The target is an ACT domain-containing protein from Tistrella.

Target sequence: MLTATLSTTTAHLAPAAEAVAPATACFFVVAAAEVGTMSRVLEVFALRSLLPSRWHSQRVGGRADEVHIDVQLDDVVPGEAEKLARKLRQLVEVRQVLITFKAVAD

Starting minibinder sequence: MTIEVKITEEIGKEAEKRYEEYRKKFGDLVKDDEELFRKIRSSLAPKLKELDKALFEADEVIIEPDEDKEKKFSPEAAALALLLALIAFLNQ

In silico complex, binder last:
């Protein structure tokens, strides 16, 4: 799985000596498997002009009542990624949203 | 069933053309792009019902842009490009 390393940009005077701010945000979304769920999640990203660099969703569970959605966004500011996560959590079908960040160079 | 879709440059260009047509038709009737997109969805409702069902029934959905990552669509066209790519998949 992916990890994120963006905490240093909020703490210090240090120039961007190691990783420079653009990061890949990786969202892991757990939502109810219902008609319309996928398009509502897709719209959150698209309406913010953030076309995913990767989208992979799967129905999961023995009862097939959830869908897990992995979304990657390149070159996103962490604050914007957090706003998107908040919007996703407002959707009735969405049960959980996790965000991680991956350094662009890796 | 696995739905695998690529958002090609061709689809992106068509999405921009259609979005501008919708903007000309409805732009004065909406407050922002979010409302405009909802009107666009309403105008496509029959195809979107088919799309929602297909997405619900699929075991996996994979969406990737074409290899040309330097091409960016206008912010307003991005959502339409996704919808057009998925609808094109269903019409195959």
């Amino acid at each position: 799985m992916l990890t994120a390393t963006l905490s240093t940009t909020t703490a210090h005077l240090a120039p961007a000596a190691e990783a420079v701010a653009p990061a890949t945000a990786c969202f892991f979304v757990v939502a109810a498997a219902e008609v319309g769920t996928m398009s509502r999640v897709l719209e959150v990203f698209a309406l913010r002009s953030l076309l995913p660099s990767r989208w992979h969703s799967q129905r999961v569970g023995g009862r097939a009542d959830e869908v897990h959605i992995d979304v990657q966004l390149d070159d996103v500011v962490p604050g914007e990624a957090e706003k998107l996560a908040r919007k996703l959590r407002q959707l009735v079908e969405v049960r959980q949203v996790l965000i991680t960040f991956k350094a662009v160079a890796d | 069933m696995t739905i695998e879709v690529k958002i090609t440059e061709e689809i992106g260009k068509e999405a921009e053309k259609r979005y501008e047509e919708y903007r000309k038709k409805f732009g004065d009737l909406v407050k922002d792009d979010e409302e405009l997109f909802r009107k666009i969805r309403s105008s496509l409702a029959p195809k979107l019902k088919e799309l929602d069902k297909a997405l619900f029934e699929a075991d996996e959905v994979i969406i990737e842009p074409d290899e040309d990552k330097e091409k960016k669509f206008s912010p307003e066209a991005a959502a339409l490009a996704l919808l057009l790519a998925l609808i094109a998949f269903l019409n195959q």

All structures and outcomes described here are predictions from a model, and none has been checked by experiment.

What does K69L do in a loop of the binder? It is predicted to strengthen binding greatly over the starting design. Lys69 has no lasting contact, whereas the leucine grazes target Leu51, and binder Pro65 now packs against Leu51 too. A nonpolar neighbor may help settle the binder around this hydrophobic side chain. The change is carried forward.

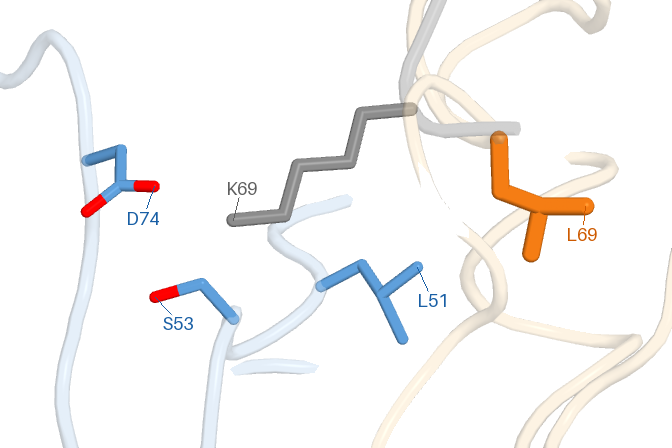
K69L with target Leu51, Ser53 and Asp74, the old side chain in gray, the new one in orange and the target's residues in blue. Only one of the repeated predictions is pictured each time, with dashes for its possible hydrogen bonds; some don't hold up in repeat predictions, and the text doesn't count them.

How does E76L, in helix 3, compare with the best design so far? The calculation disfavors it, and it is dropped. Glu76 rests against target Ser49, while the leucine only brushes target Leu47. A polar side chain probably suits the serine's surroundings better.

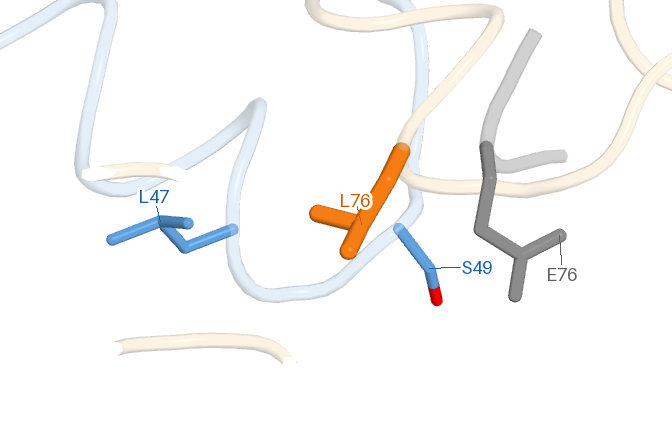
E76L beside target Leu47 and Ser49.

What comes of E34D+P65V, in helix 2 and strand 2? The pair is predicted to be harmful and is set aside. The binder's shorter Asp34 loses a faint contact with target Leu47. Val65 retains proline's packing on target Leu51 and Ser53 and adds a backbone hydrogen bond to Ser53. This round cannot assign the loss to either change.

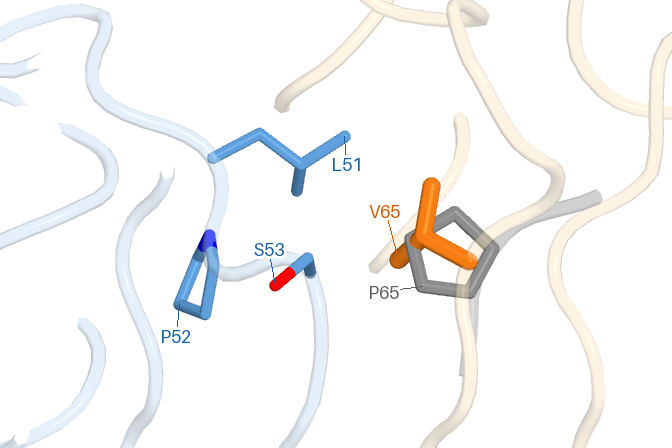
P65V with target Leu51, Pro52 and Ser53.

What happens when L82R puts a charge in helix 3? Binding is predicted to weaken greatly, so Leu82 stays. The arginine trades packing on target Leu51 for a hydrogen bond to the backbone of target Pro52. Binder Pro65 and Ala78 also lose Leu51, and binder Phe56 stops packing on target Arg59. The charge seems to disrupt a hydrophobic cluster.

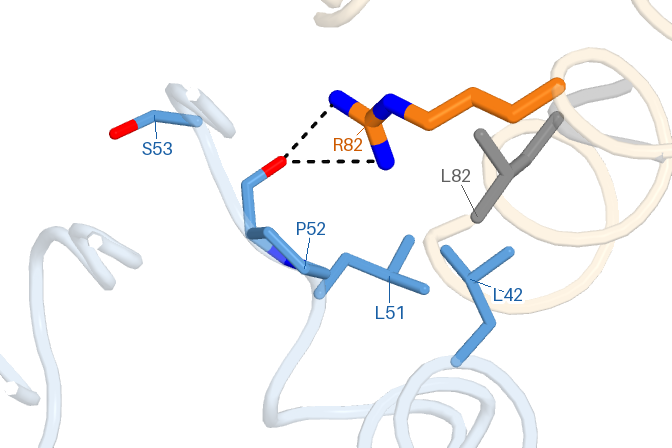
L82R among target Leu42, Leu51, Pro52 and Ser53.

How does P65I fare alone in strand 2? It is strongly disfavored by the calculation and is not kept. Isoleucine still meets target Leu51 and Ser53, and its backbone NH, which proline lacks, allows a hydrogen bond with Ser53. These contacts do not explain the loss; perhaps proline's ring holds the strand in a useful shape.

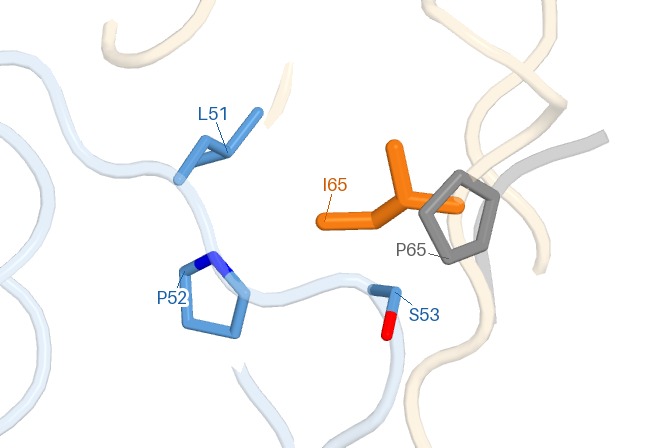
P65I next to target Leu51, Pro52 and Ser53.

And P65A+A78V, which shrinks a side chain in strand 2 and enlarges one in helix 3? This combination is predicted to be deleterious and is discarded. Ala65 keeps target Leu51 but exchanges packing on target Ser53 for a backbone hydrogen bond. Binder residue 78 touches Leu51 before and after, and binder Leu69 now packs there too. The contacts offer no clear cause.

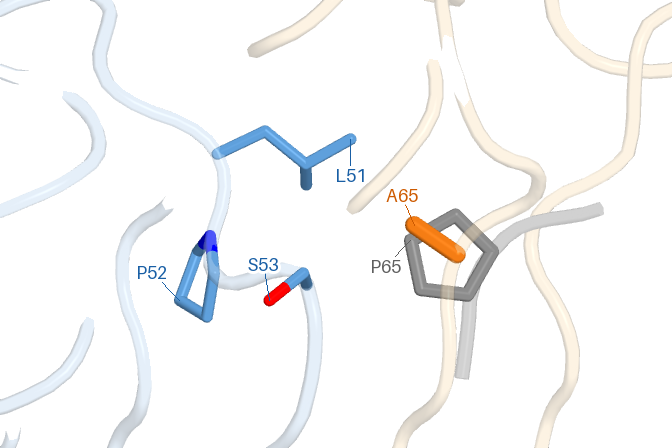
P65A with target Leu51, Pro52 and Ser53.

What is the effect of E64S+P65L, at neighboring positions of strand 2? The prediction is a large weakening of binding, and neither change is retained. Ser64 gives up a salt bridge with target Arg54 and just reaches target Ser53. Leu65 makes the same contacts as the isoleucine did. Either the missing charge or the missing proline could be responsible.

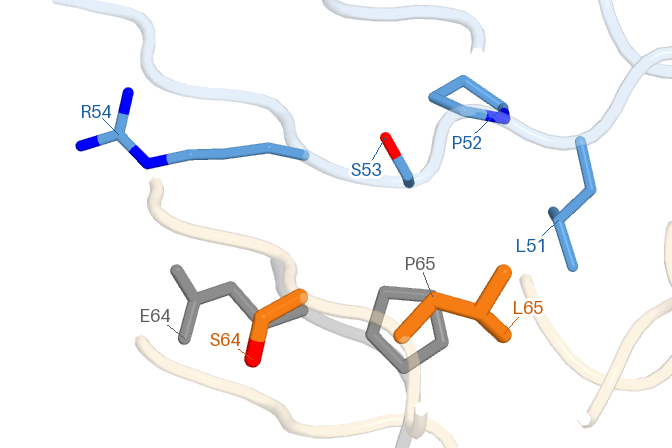
E64S+P65L alongside target Leu51, Pro52, Ser53 and Arg54.

Does reversing a charge in strand 2 with E64K matter? It is predicted to be neutral, and Glu64 remains. The salt bridge with target Arg54 disappears, and the lysine finds no stable partner. That bridge therefore appears dispensable, which points to P65L as the likelier problem in the previous round.

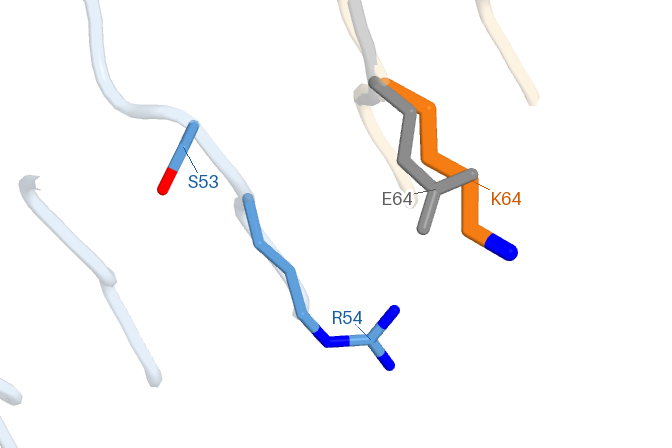
E64K near target Ser53 and Arg54.

What does an aromatic ring bring to strand 2 in I63F? The change is predicted to be harmful, so Ile63 stays. Both residues pack on target Trp55 and pair with its backbone. Phenylalanine also reaches target Leu42 and Pro52, and binder Pro65 gains Pro52. The extra contacts do not pay off, possibly because the ring crowds the site.

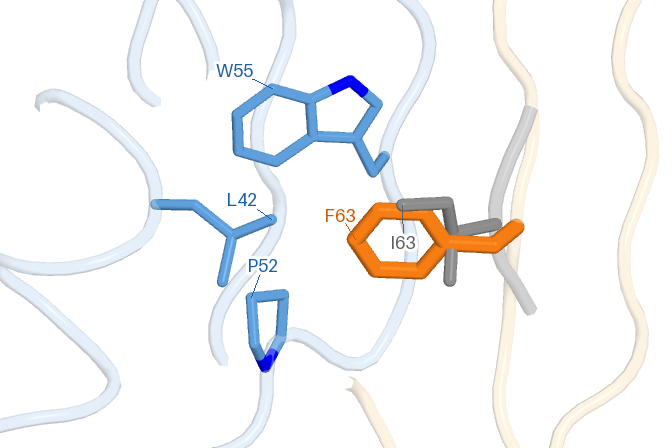
I63F with target Leu42, Pro52 and Trp55.

How does A78V in helix 3 do by itself? The calculation disfavors it, and alanine is retained. Both side chains lie against target Leu51, so the contacts give no reason, although valine's branching generally suits helices less well. This change could account for some or all of the loss with P65A+A78V.

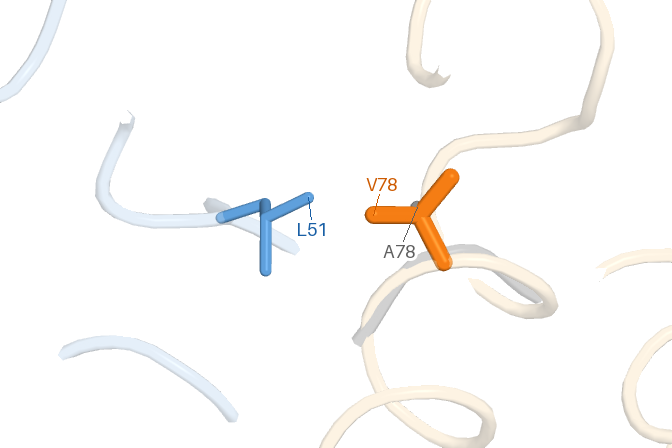
A78V beside target Leu51.

What follows from I7L+I63K, in strands 1 and 2? The pair is predicted to be highly deleterious and is rejected. Beforehand, Ile7 skims target Leu51 and Ile63 sits against target Trp55; afterward, the binder cannot be placed reliably on the target. A lysine in a hydrophobic site is a plausible cause, but neither change is tested alone.

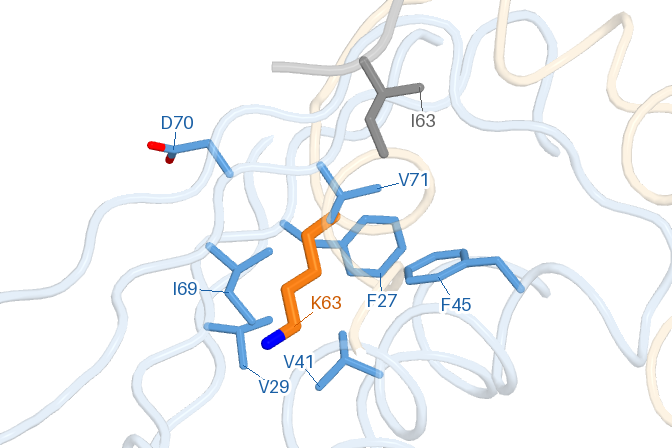
I63K, overlaid on the earlier design's pose, with target residues including Phe27, Val41, Phe45 and Ile69.

What if I62V trims a side chain in strand 2? This is predicted to be harmless but no improvement, and Ile62 is kept. Valine packs against target His56 as isoleucine does, suggesting that the extra carbon contributes little.

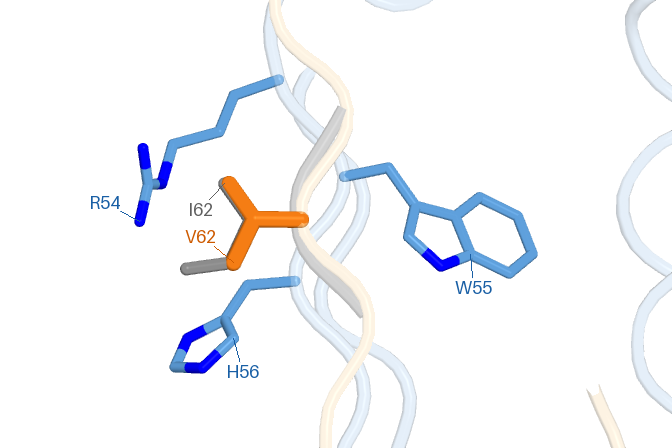
I62V with target Arg54, Trp55 and His56.

How does F56L+A79I, in helices 2 and 3, turn out? It is predicted to weaken binding and is left behind. Leu56 keeps target Ala33, Glu34 and Val35 and the hydrogen bond to target Arg59, but no longer packs on Arg59. Ile79 keeps target Ala46 and swaps target Ser49 for Leu51. Binder Val61 loses target Met38, and binder Ala78 loses Leu51. Either change might have shifted the fit.

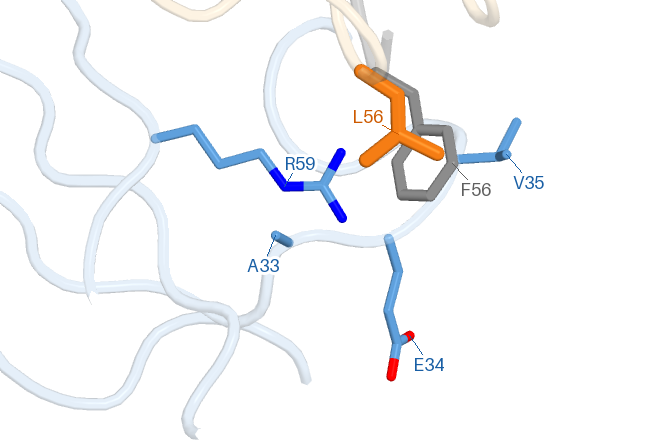
F56L among target Ala33, Glu34, Val35 and Arg59.

What about L55F in helix 2? The calculation has no real preference, so Leu55 stays. Either residue packs against target Met38, whose flexible side chain may accommodate both shapes. Binder Glu70 also comes near the similarly charged target Asp75, with no evident net cost.

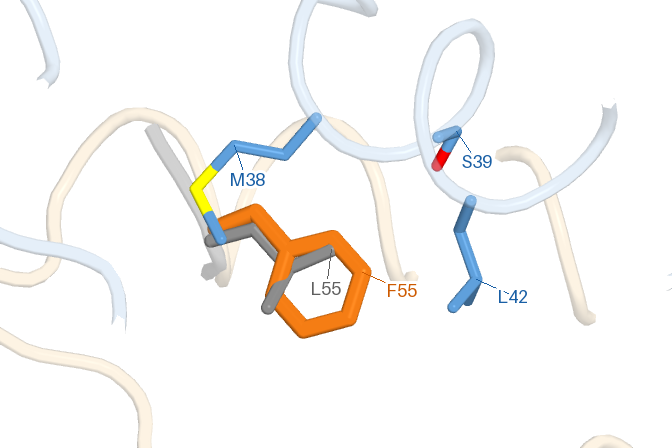
L55F next to target Met38, Ser39 and Leu42.

Do the loop changes D59E+E70A make a difference? Together they are predicted to be neutral, and they are not adopted. Binder residue 59 pairs with target Arg59 through backbone atoms, which either acid can supply. Ala70 gives up only a glancing contact with target Leu51.

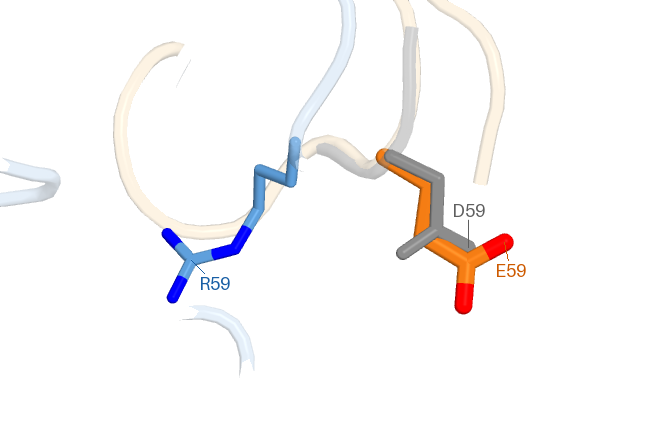
D59E beside target Arg59.

What does L83Y do in helix 3? It is predicted to be beneficial and joins K69L in the best design so far. Leu83 makes no consistent contact, but the longer tyrosine reaches target Ala46. Binder Arg38 gains a salt bridge with target Glu43, while binder Phe56 stops packing on target Arg59. Better coverage of the target's helix probably explains the gain.

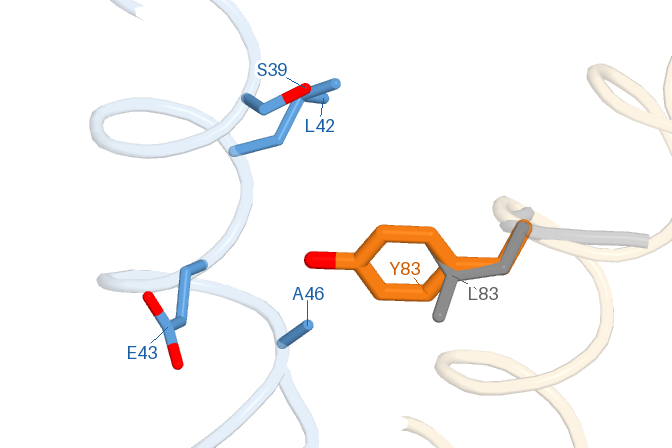
L83Y with target Ser39, Leu42, Glu43 and Ala46.

How does this updated design respond to F56W in helix 2? The predicted effect is neutral, and Phe56 is retained. Tryptophan preserves the packing on target Glu34 and Val35 and the hydrogen bond to target Arg59. Packing on target Ala33 becomes a hydrogen bond to its backbone, apparently an even trade.

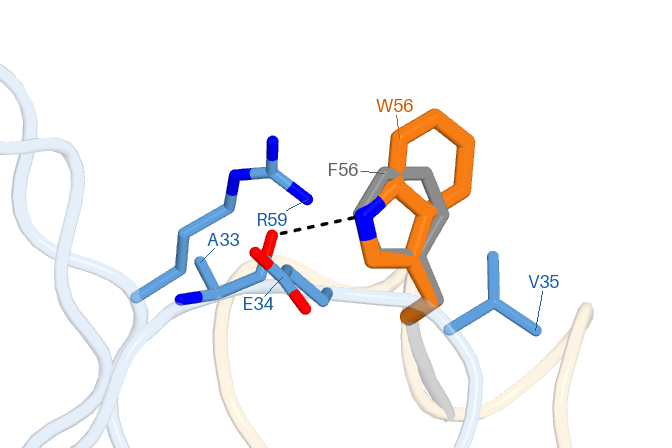
F56W among target Ala33, Glu34, Val35 and Arg59.

What happens with P65L in strand 2 when Glu64 is left in place? The calculation strongly disfavors it, and proline stays. Leucine again touches target Leu51 and Ser53 and adds the backbone bond. Farther away, binder Arg38, Ala79 and Tyr83 lose target Glu43, Ser49 and Ala46, respectively. This suggests that the proline helps position the binder well beyond its own contacts.

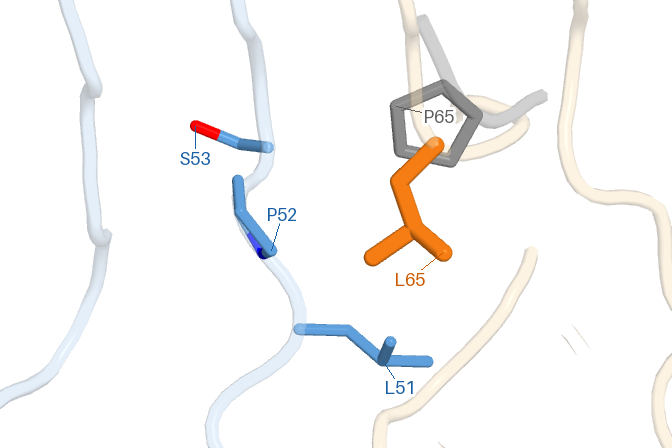
P65L with target Leu51, Pro52 and Ser53.

What results from F37M+R41L, both in helix 2? The pair is predicted to be helpful and is carried forward. Met37 keeps phenylalanine's contact with target Leu47 but not with target Ala46. Leu41 only grazes target Glu43, which loses its salt bridges with binder Arg41 and Arg38. These losses do not explain the gain, and neither change can be credited separately.

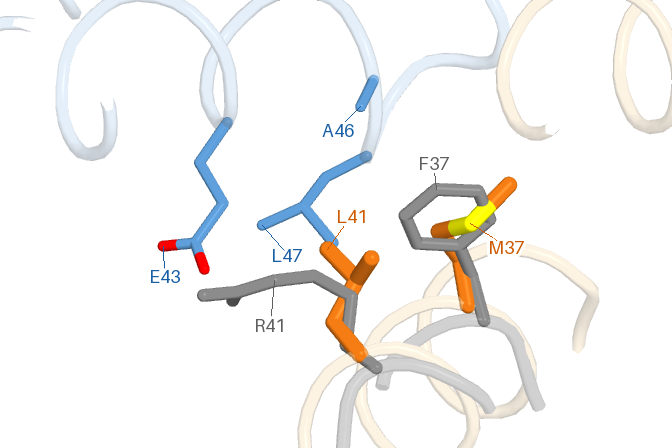
F37M+R41L alongside target Glu43, Ala46 and Leu47.

The best design overall carries F37M+R41L+K69L+L83Y and is strongly favored over the start, with a confidently predicted interface.

Its sequence is: MTIEVKITEEIGKEAEKRYEEYRKKFGDLVKDDEELMRKILSSLAPKLKELDKALFEADEVIIEPDEDLEKKFSPEAAALALYLALIAFLNQ

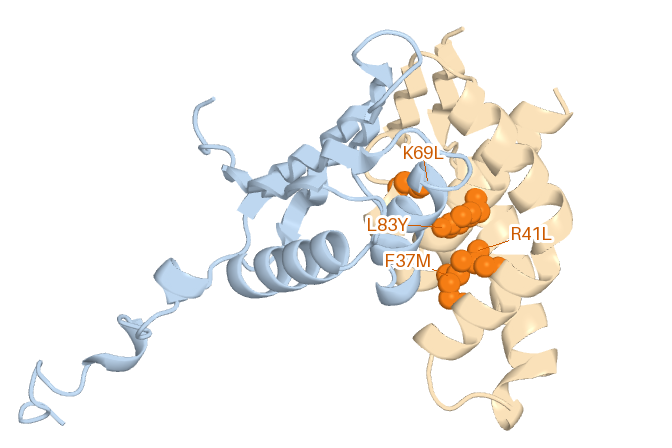
The whole final complex, with the target in pale blue, the binder in pale orange and the side chains that differ from the start as orange spheres.

Against this target, the predictions favor a binder that pairs backbone to backbone with the target's strand, using Asp59, Val61 and Ile63 opposite target Arg59, Ser57 and Trp55. Binder position 63 does best with isoleucine rather than a larger ring, and position 65 with proline, even though its replacements add a hydrogen bond. Around target Leu51, the preference is for nonpolar binder residues: a small Ala78, Leu82 and a nearby Leu69. Along the target's helix, binder Tyr83 and the Met37 and Leu41 combination are favored, as is a polar Glu76 beside target Ser49.

There is more latitude elsewhere in the binder. Position 55 accepts leucine or phenylalanine, 56 phenylalanine or tryptophan, and 62 isoleucine or valine, while the salt bridges to target Arg54 and Glu43 appear optional. The predictions argue against replacing binder Pro65, adding bulk at 63 or 78, and putting a charge at 82 or, probably, at 63.